# An antibody against the arginine face of a helix-turn-helix domain

An arginine near the start of a helix marked the centre of this site, with a lysine and a glutamate one turn along and a hydrophobic patch to the side. The target was a bacterial helix-turn-helix type 11 domain-containing protein, and the binder was an antibody Fv. All structures and effects on binding described here came from a prediction model, and none from the laboratory.

Target sequence: MELESSEKSSEKIQSLMRRNPLATIQEMATDLGVSTRAIEKQIAKLKEAGQITRIGPDKGGHWKVMASPKKI

Starting antibody: VH: EVKLEESGGGLVQPGGSMKLSCVASGFTFSNYEVNWVRQSPEKGLDWVAEIDYPIFDYVTHYAESVKGRFTISRDDSKNSVYLQMNNLRPEDTGIYYCTPEHDGITYWGQGTLVTVSA VL: DVVMTQTPLSLPVSLGDQASISCRSSQSVLNEYGRNRLHWFLQKPGQSPKLLIYKASNRASGVPERFSGSGSGTDFTLKISRVEAEDLGVYFCSQSLDSTRTFGGGTKLEIK

Modelled complex:
């Protein structure tokens, strides 16, 4: 286990997406108590790292969390 | 009643260092990102740095003009944000505001003046 | 960086007039999720800036209904339906699309 706080923050969004692949940006922001902008910044980082992707359009699509091991 | 009070500004020579502080009250400080924004007649309003939410490990971002010289930090137990400024240049002169922000909703303090002059 | 261009630089008005201020960005500030990351502030003489409008069209708490924001993408407008003396000062737009922020150069609203 890397750093617990760093791992928790990165994993929180992925956990939400696994539980509800249809989660909207607003729903994730509300659940975590942060701005939609903060969620959007985290999503961009996770996409760039290949850890998540969006399947389909923003409305009617869903999140996919990549199943690969999270090794550096 | 939201209150923000910046402090720590003053006159400093080029190459010097200075640390700004901002103390917040009247809202839940940890629910906000916090920025430093500066204002001068020559450059207008000029964003300096941001520090993110605790849940995202206080990630920081900097304007290119200050990267490597300035460090933003926060202490949520004291409702405070700080800006450590090193290797100051005359173009860093301005009024510095701390600006807590949540999704565009932004508060501004009264600012603290930093003057970098020989 | 995203350059924010405001017009006009100075806007002389009579009290009671409608005023309209334009903000144009060098890149779209409408993100892929349909959110316009564009905000408006008023700096009254001798004061710090205060938020008026966030995310293009949302009035901040306590801002009178005579202020409205509109636009999307690269072109945004702030309108004041009936200018009052307390509205005088410098208006700034800003963008917060990514991790950075940039501001317009300001529009000074002043009495003819």

Heavy- and light-chain residues carry the prefixes H: and L:, target residues carry none, and numbering is sequential along each chain. Each mutant was made from the best design so far, called the parent, and compared with it.

At the start, H:Glu33 and H:Glu50 formed salt bridges with the central Arg37 and with Lys41, which H:Asp52 also engaged. CDR-H2 covered the hydrophobic patch around Val34, while CDR-L1 faced Thr36 and Glu40.

## The Ser35 loop and the charged helix

Combining H:H102N with L:R35Y lowered predicted affinity. In the parent, H:His102 of CDR-H3 had rested on Val34 and Ser35, while L:Arg35 of CDR-L1 had touched Ile25 and Thr36 and paired with Glu40. Tyrosine cannot form that salt bridge, a possible cost, but the mutant could not be placed reliably enough to tell.

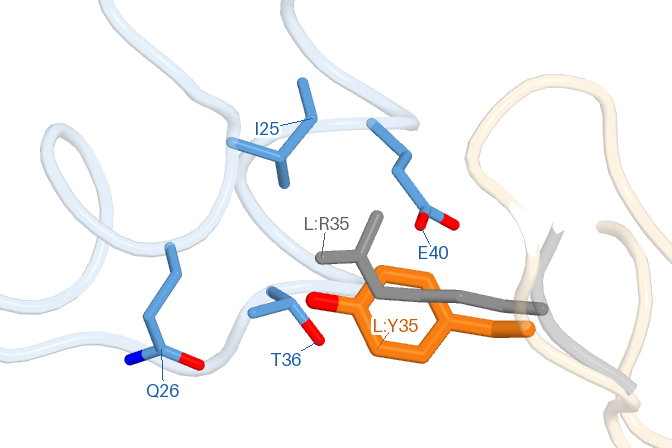
L:R35Y beside Ile25, Gln26, Thr36 and Glu40, with the old side chain in gray, the new one in orange and target residues in blue. Each close-up shows one of several predicted models, with close polar atoms joined by dashes; the text goes by what most predictions agree on, which may be fewer bonds.

With H:E50A and H:D57G, predicted affinity was far lower. These CDR-H2 edits removed the carboxylate bridging Arg37 and Lys41 and the side chain hydrogen-bonded to Ser9. No dependable pose emerged, so the loss of those polar anchors remained a likely explanation only.

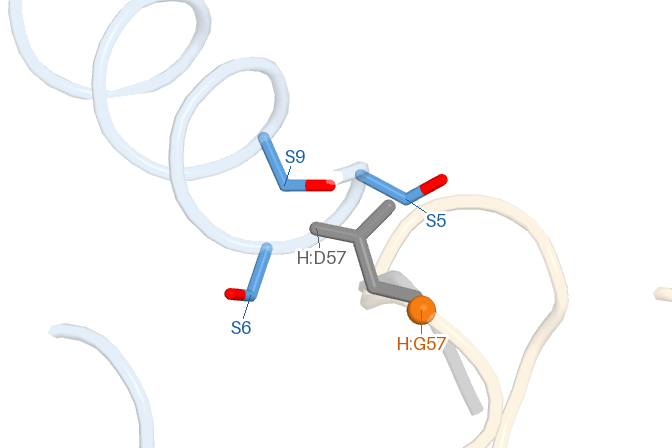
H:D57G near Ser5, Ser6 and Ser9.

L:Y33R together with L:S96Y also gave a much lower predicted affinity. L:Tyr33 had lain against Ile25 and Glu40, and L:Ser96 of CDR-L3 had nestled against Arg37, bonding through its backbone. The new arrangement was uncertain, though giving up an aromatic surface and crowding Arg37 were both plausible penalties.

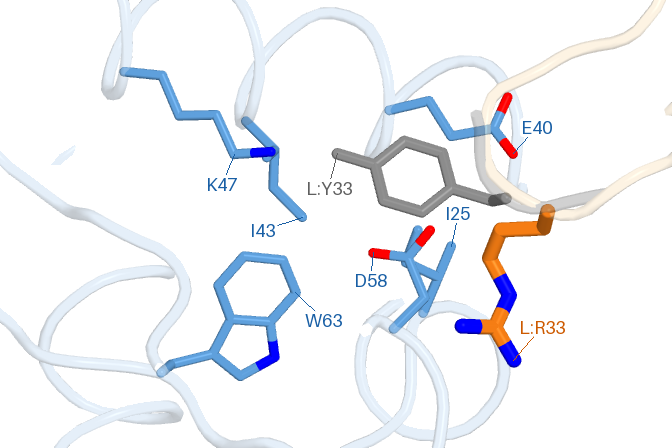
L:Y33R among Ile25, Glu40, Ile43, Lys47 and Trp63.

Predicted affinity fell steeply for H:Y53L plus H:H102L. H:Tyr53 had covered Val34 and Ala38 while hydrogen-bonding to Ser35, and H:His102 had met the same target loop. Leucine offers a greasy surface but no polar group, which may have suited this partly polar loop poorly. The model settled on no clear complex.

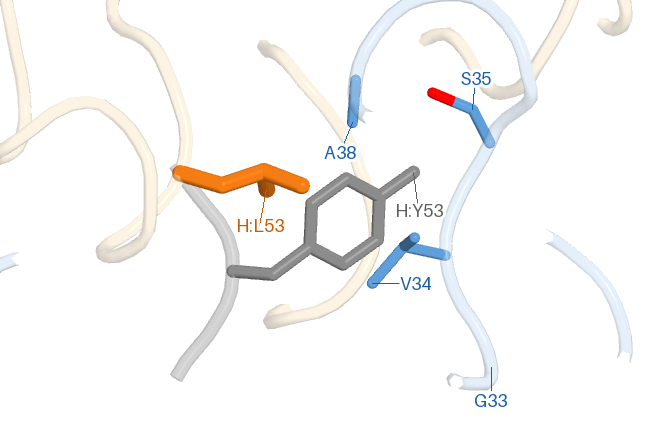
H:Y53L next to Gly33, Val34, Ser35 and Ala38.

The double tryptophan mutant, H:H102W and L:S96W, had lower predicted affinity. The original residues had already been touching the Ser35 loop and Arg37, respectively, so there may have been little room for larger rings. Without a trustworthy pose, that was conjecture.

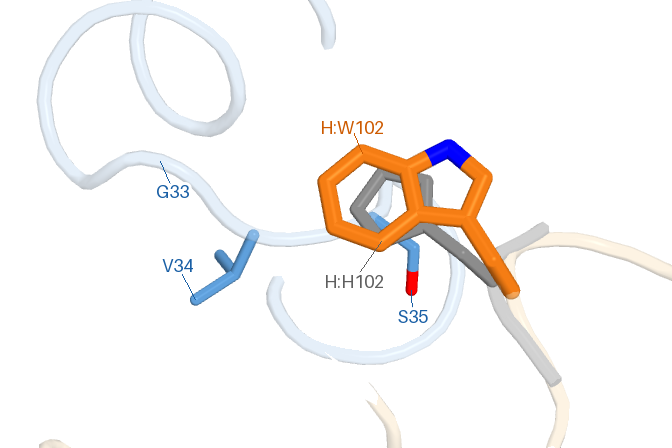
H:H102W beside Gly33, Val34 and Ser35.

A mutant carrying H:E50G, H:Y53H, H:D57E and L:R35T came out far lower in predicted affinity. It gave up side chains that had bridged to Arg37, Lys41 and Glu40, shrank the ring over Val34 and lengthened the partner of Ser9. Its position on the target was unresolved, and no single edit could be blamed.

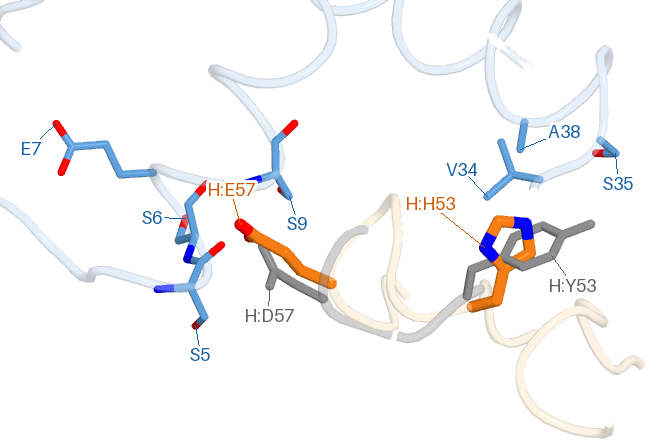
H:Y53H and H:D57E near Ser9, Val34, Ser35 and Ala38, with the mutant laid onto the parent's pose.

H:D52N with H:Y53R likewise cut predicted affinity sharply. The first edit neutralized a partner of Lys41, and the second put a cation where tyrosine had covered Val34 and Ala38. A more positive loop might be unwelcome beside a lysine, although the modelled placement was too doubtful to confirm it.

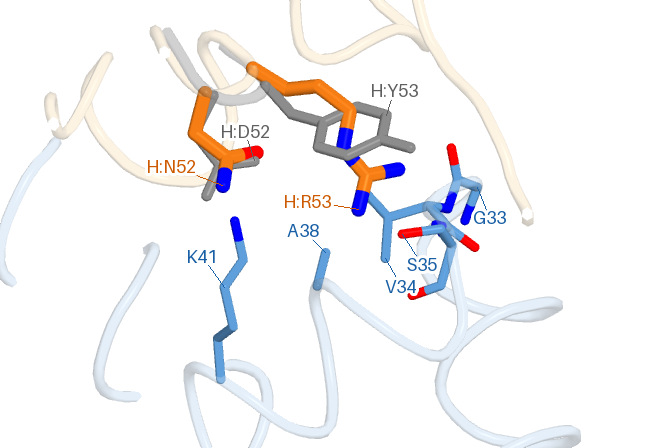
H:Y53R and H:D52N near Val34, Ser35, Ala38 and Lys41, with the mutant superimposed on the parent's pose.

## CDR-L1 and CDR-H3 around Thr36

The combination of H:H102N, L:N31S, L:R35Y and L:R37Y raised predicted affinity and became the parent. L:Arg37 had paired with Glu40 but also pressed against the target's own Arg37. L:Tyr37 lay against both without a positive charge, hydrogen-bonding to Thr36, Glu40 and the Arg37 backbone. L:Tyr35 still covered Ile25 and Thr36, and L:Ser31 preserved the bond to Glu40. H:Asn102 added hydrogen bonds to the backbone of Gly33 and Ser35.

Nearby, L:Tyr33 gained contact with Lys47 and Trp63, and L:Lys55 bonded to Thr36, while H:Asp103 lost some of its hold. Since H:H102N and L:R35Y had lowered predicted affinity as a pair, the difference lay in adding L:N31S, L:R37Y or both. Relief of repulsion beside the target's Arg37 was a reasonable inference.

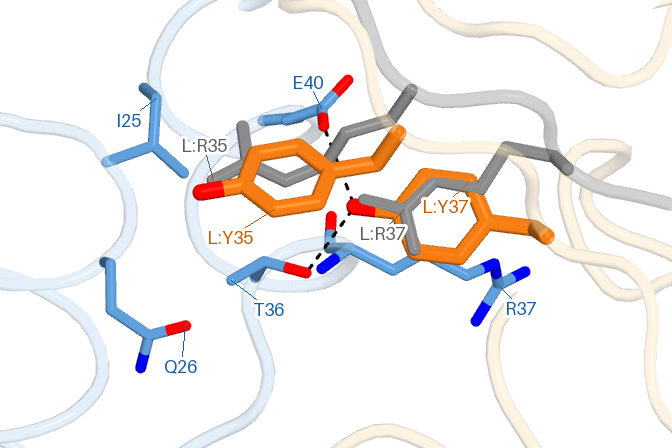
L:R37Y and L:R35Y facing Ile25, Gln26, Thr36, Arg37 and Glu40.

H:E50D and H:D103L left predicted affinity about level, and the parent stayed. The shorter H:Asp50 only grazed Arg37 and Lys41, losing the salt bridge to the lysine. H:Leu103 surrendered the hydrogen bonds to Thr36 and scarcely reached Ser35. H:Asp57 regained its bond to Ser9, but the contacts did not fully explain why the losses were tolerated.

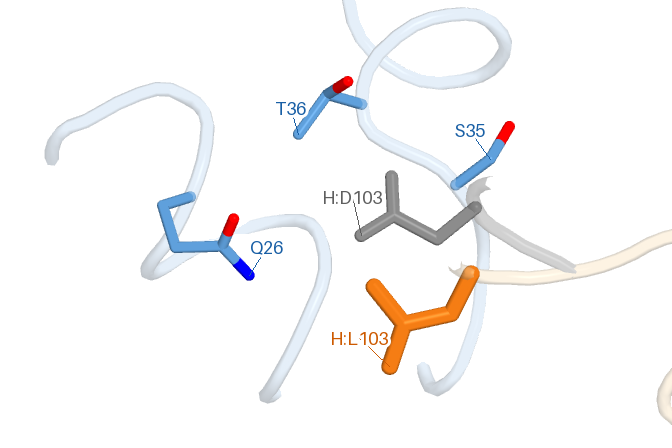
H:D103L near Gln26, Ser35 and Thr36.

## The edges of the interface

Predicted affinity rose with H:V34I and H:I105F, and both edits were carried forward. Neither position, in CDR-H1 and CDR-H3 respectively, touched the target consistently before or after. The only gain at the interface was the H:Asp57 bond to Ser9, which had also appeared in the previous mutant without benefit. The larger hydrophobic side chains may have steadied the antibody's loops, but the contacts left the result unexplained.

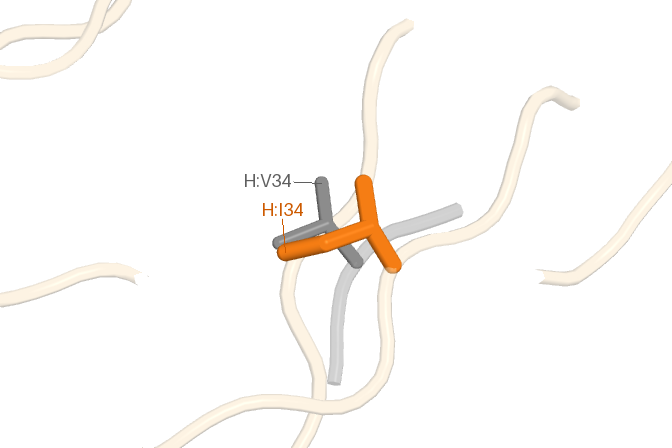
H:V34I, with no target residue close enough to be drawn.

H:P54T paired with L:S99Q yielded lower predicted affinity. H:Thr54 brushed Ser5, and L:Gln99 stayed as marginal to Arg37 as the serine had been. Despite some new contacts elsewhere, H:Glu50 lost its bridge to Arg37, and H:Tyr53 let go of Val34 and the Ser35 backbone. The rigid proline may have been holding CDR-H2 in shape.

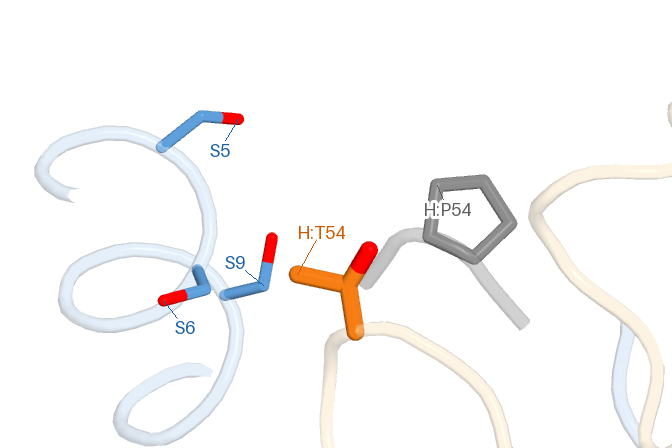
H:P54T near Ser5, Ser6 and Ser9.

For H:S30L, H:N31H, H:D57S and H:D103Y together, predicted affinity was again lower. H:Leu30 remained off the target, H:His31 gained a bond to the Gly33 backbone, and H:Ser57 kept the bond to Ser9. H:Tyr103 lost the aspartate's bond to the Thr36 backbone and most of its contact with Ser35. Leucine there had been tolerated with similar losses, so the cause may have been tyrosine's bulk or another edit.

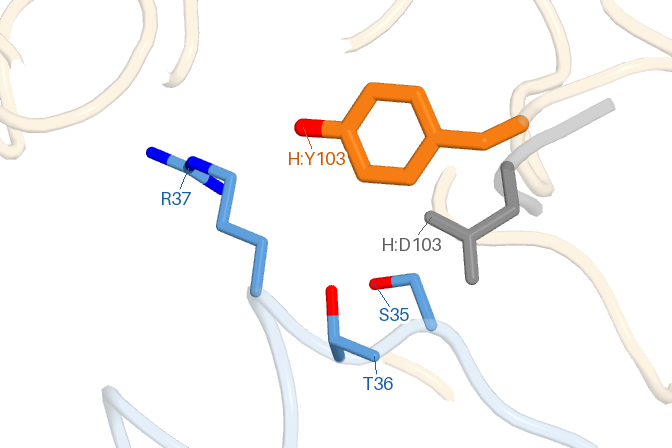
H:D103Y beside Ser35, Thr36 and Arg37.

## The hydrophobic patch and the light-chain aromatics

A large drop in predicted affinity followed H:Y53R, L:Y37R, L:K55Y and L:D98P. H:Arg53 still reached Val34 and Ser35 but left Ala38. L:Arg37 restored the salt bridge to Glu40, along with a positive charge against the target's Arg37. L:Tyr55 kept the bond to Thr36, while L:Pro98 traded its backbone bond to Arg37 for contact with Lys41. The added arginines were plausible culprits on this basic face, though neither was tested alone.

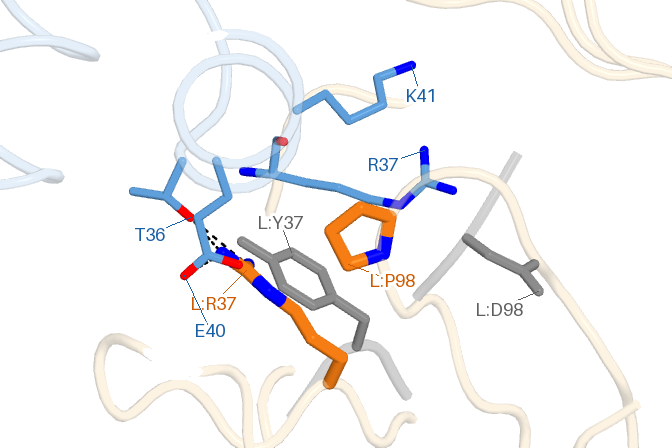
L:Y37R and L:D98P around Thr36, Arg37, Glu40 and Lys41.

H:E50N, H:F56W, L:Y33F and L:D98T made little difference to predicted affinity and were not kept. H:Trp56 moved from Val34 and Ala38 toward Ser9 and Leu32, retaining Ile13 and Gln42. L:Phe33 lost the bond to Lys47 but picked up Ile43. H:Asn50 and L:Thr98 disengaged, and H:Glu33 and H:Asp52 lost salt bridges too. New packing, including L:Leu97 against Arg37, may have compensated.

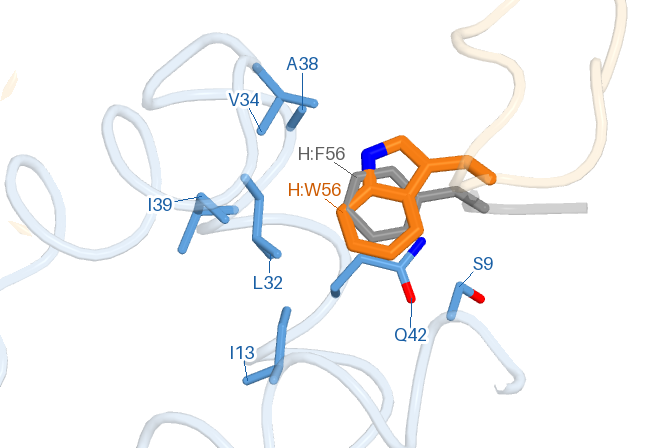
H:F56W among Ser9, Ile13, Leu32, Val34, Ala38 and Gln42.

Predicted affinity declined with H:I55Y, H:F56H, L:Y35M and L:S99W. H:Tyr55 left Lys12, Leu32 and Val34 for Lys8 and Ser9. H:His56 merely skimmed Gln42, whereas phenylalanine had also covered Ile13, Val34 and Ala38. L:Met35 retained its predecessor's contacts and L:Trp99 stayed peripheral, so uncovering the hydrophobic patch was the likeliest cause.

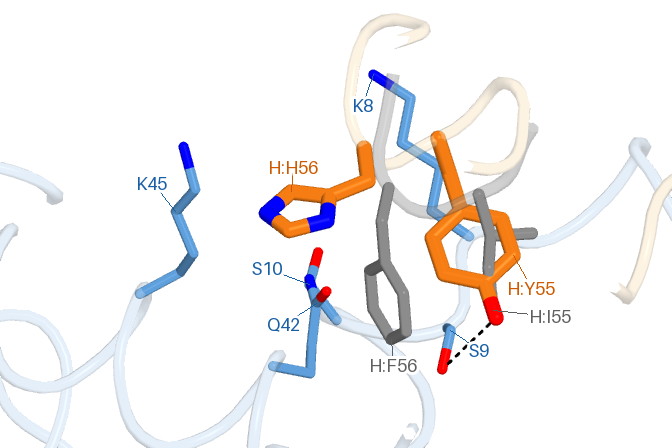
H:I55Y and H:F56H near Lys8, Ser9, Gln42 and Lys45, with the parent laid onto the mutant's pose.

With H:S30T and L:Y35M, predicted affinity was essentially unchanged, so the parent remained. H:Thr30 made no lasting contact, and methionine covered Ile25 and Thr36 as tyrosine had. That spot seemed to need nonpolar surface more than a ring, which also pointed to other edits for the preceding mutant's decline.

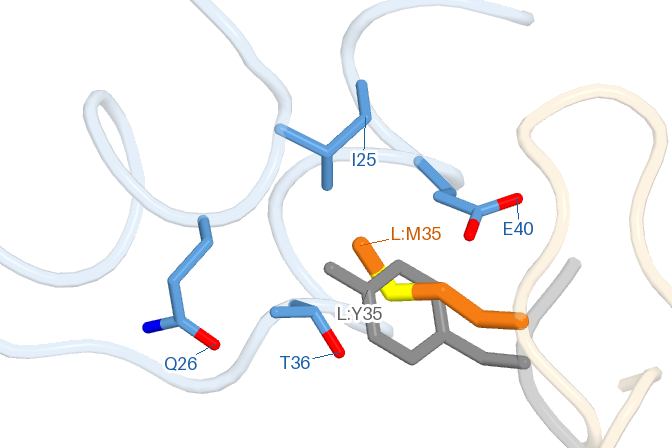
L:Y35M beside Ile25, Gln26, Thr36 and Glu40.

H:D57T, L:Y37Q, L:S99W and L:R101I produced a far lower predicted affinity. The edits changed the partner of Ser9, removed the ring spanning Thr36, Arg37 and Glu40, and enlarged a fringe residue of CDR-L3. Replacing L:Arg101 removed a like charge near Arg37, but any benefit was outweighed. No convincing pose was available to separate these effects.

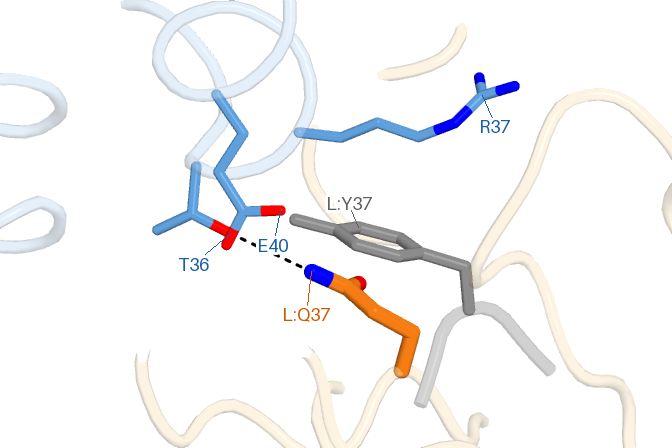
L:Y37Q facing Thr36, Arg37 and Glu40.

The mutant with L:Y37F and L:D98P showed lower predicted affinity. L:Phe37 lay against Thr36, Arg37 and Glu40 but formed none of tyrosine's hydrogen bonds. L:Pro98 kept the backbone bond to Arg37 this time and touched Lys41. The missing hydroxyl was the most direct explanation, although losing the acid at L:Asp98 could have contributed.

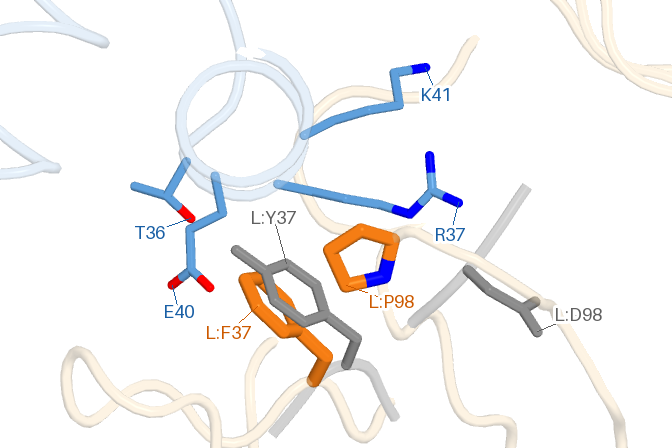
L:Y37F and L:D98P near Thr36, Arg37, Glu40 and Lys41.

## The whole interface

The best design carried H:V34I, H:H102N, H:I105F, L:N31S, L:R35Y and L:R37Y. Its predicted affinity was far higher than that of the starting antibody, and its interface was modelled with moderate confidence.

Final antibody: VH: EVKLEESGGGLVQPGGSMKLSCVASGFTFSNYEINWVRQSPEKGLDWVAEIDYPIFDYVTHYAESVKGRFTISRDDSKNSVYLQMNNLRPEDTGIYYCTPENDGFTYWGQGTLVTVSA VL: DVVMTQTPLSLPVSLGDQASISCRSSQSVLSEYGYNYLHWFLQKPGQSPKLLIYKASNRASGVPERFSGSGSGTDFTLKISRVEAEDLGVYFCSQSLDSTRTFGGGTKLEIK

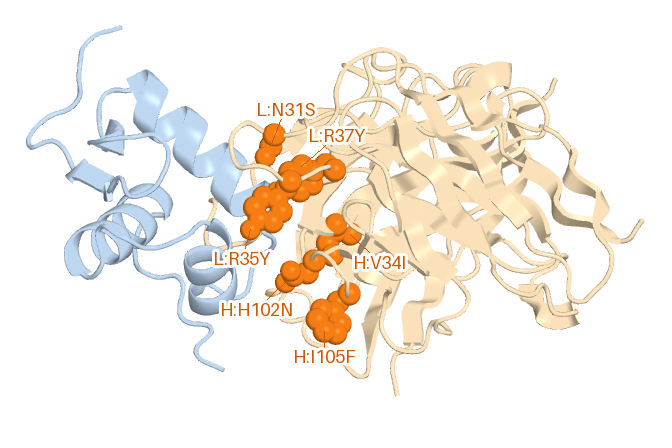
The final complex, with the target in pale blue, the antibody in pale orange and the side chains that differ from the start as orange spheres.

The predictions favored a neutral, hydrogen-bonding aromatic, L:Tyr37, across Thr36, Arg37 and Glu40, supported by a small polar L:Ser31 and nonpolar surface from L:Tyr33 and L:Tyr35. Acids at H:Glu33, H:Glu50 and H:Asp52 complemented Arg37 and Lys41, although some of their salt bridges could be lost without a net cost.

On the hydrophobic patch, the predictions favored H:Ile55 and a large nonpolar ring such as H:Phe56. Beside it, H:Tyr53 and H:Asn102 combined packing with hydrogen bonds to the target's loop backbone. Every mutant replacing H:Tyr53 had much lower predicted affinity, though always alongside other edits. Behind the interface, H:Ile34 and H:Phe105 helped as a pair.

With the same caution about combined edits, the predictions argued against added positive charge near Arg37 and Lys41, bulky rings in place of L:Ser96, loss of H:Pro54 or the L:Tyr37 hydroxyl, and polar replacements over the hydrophobic patch.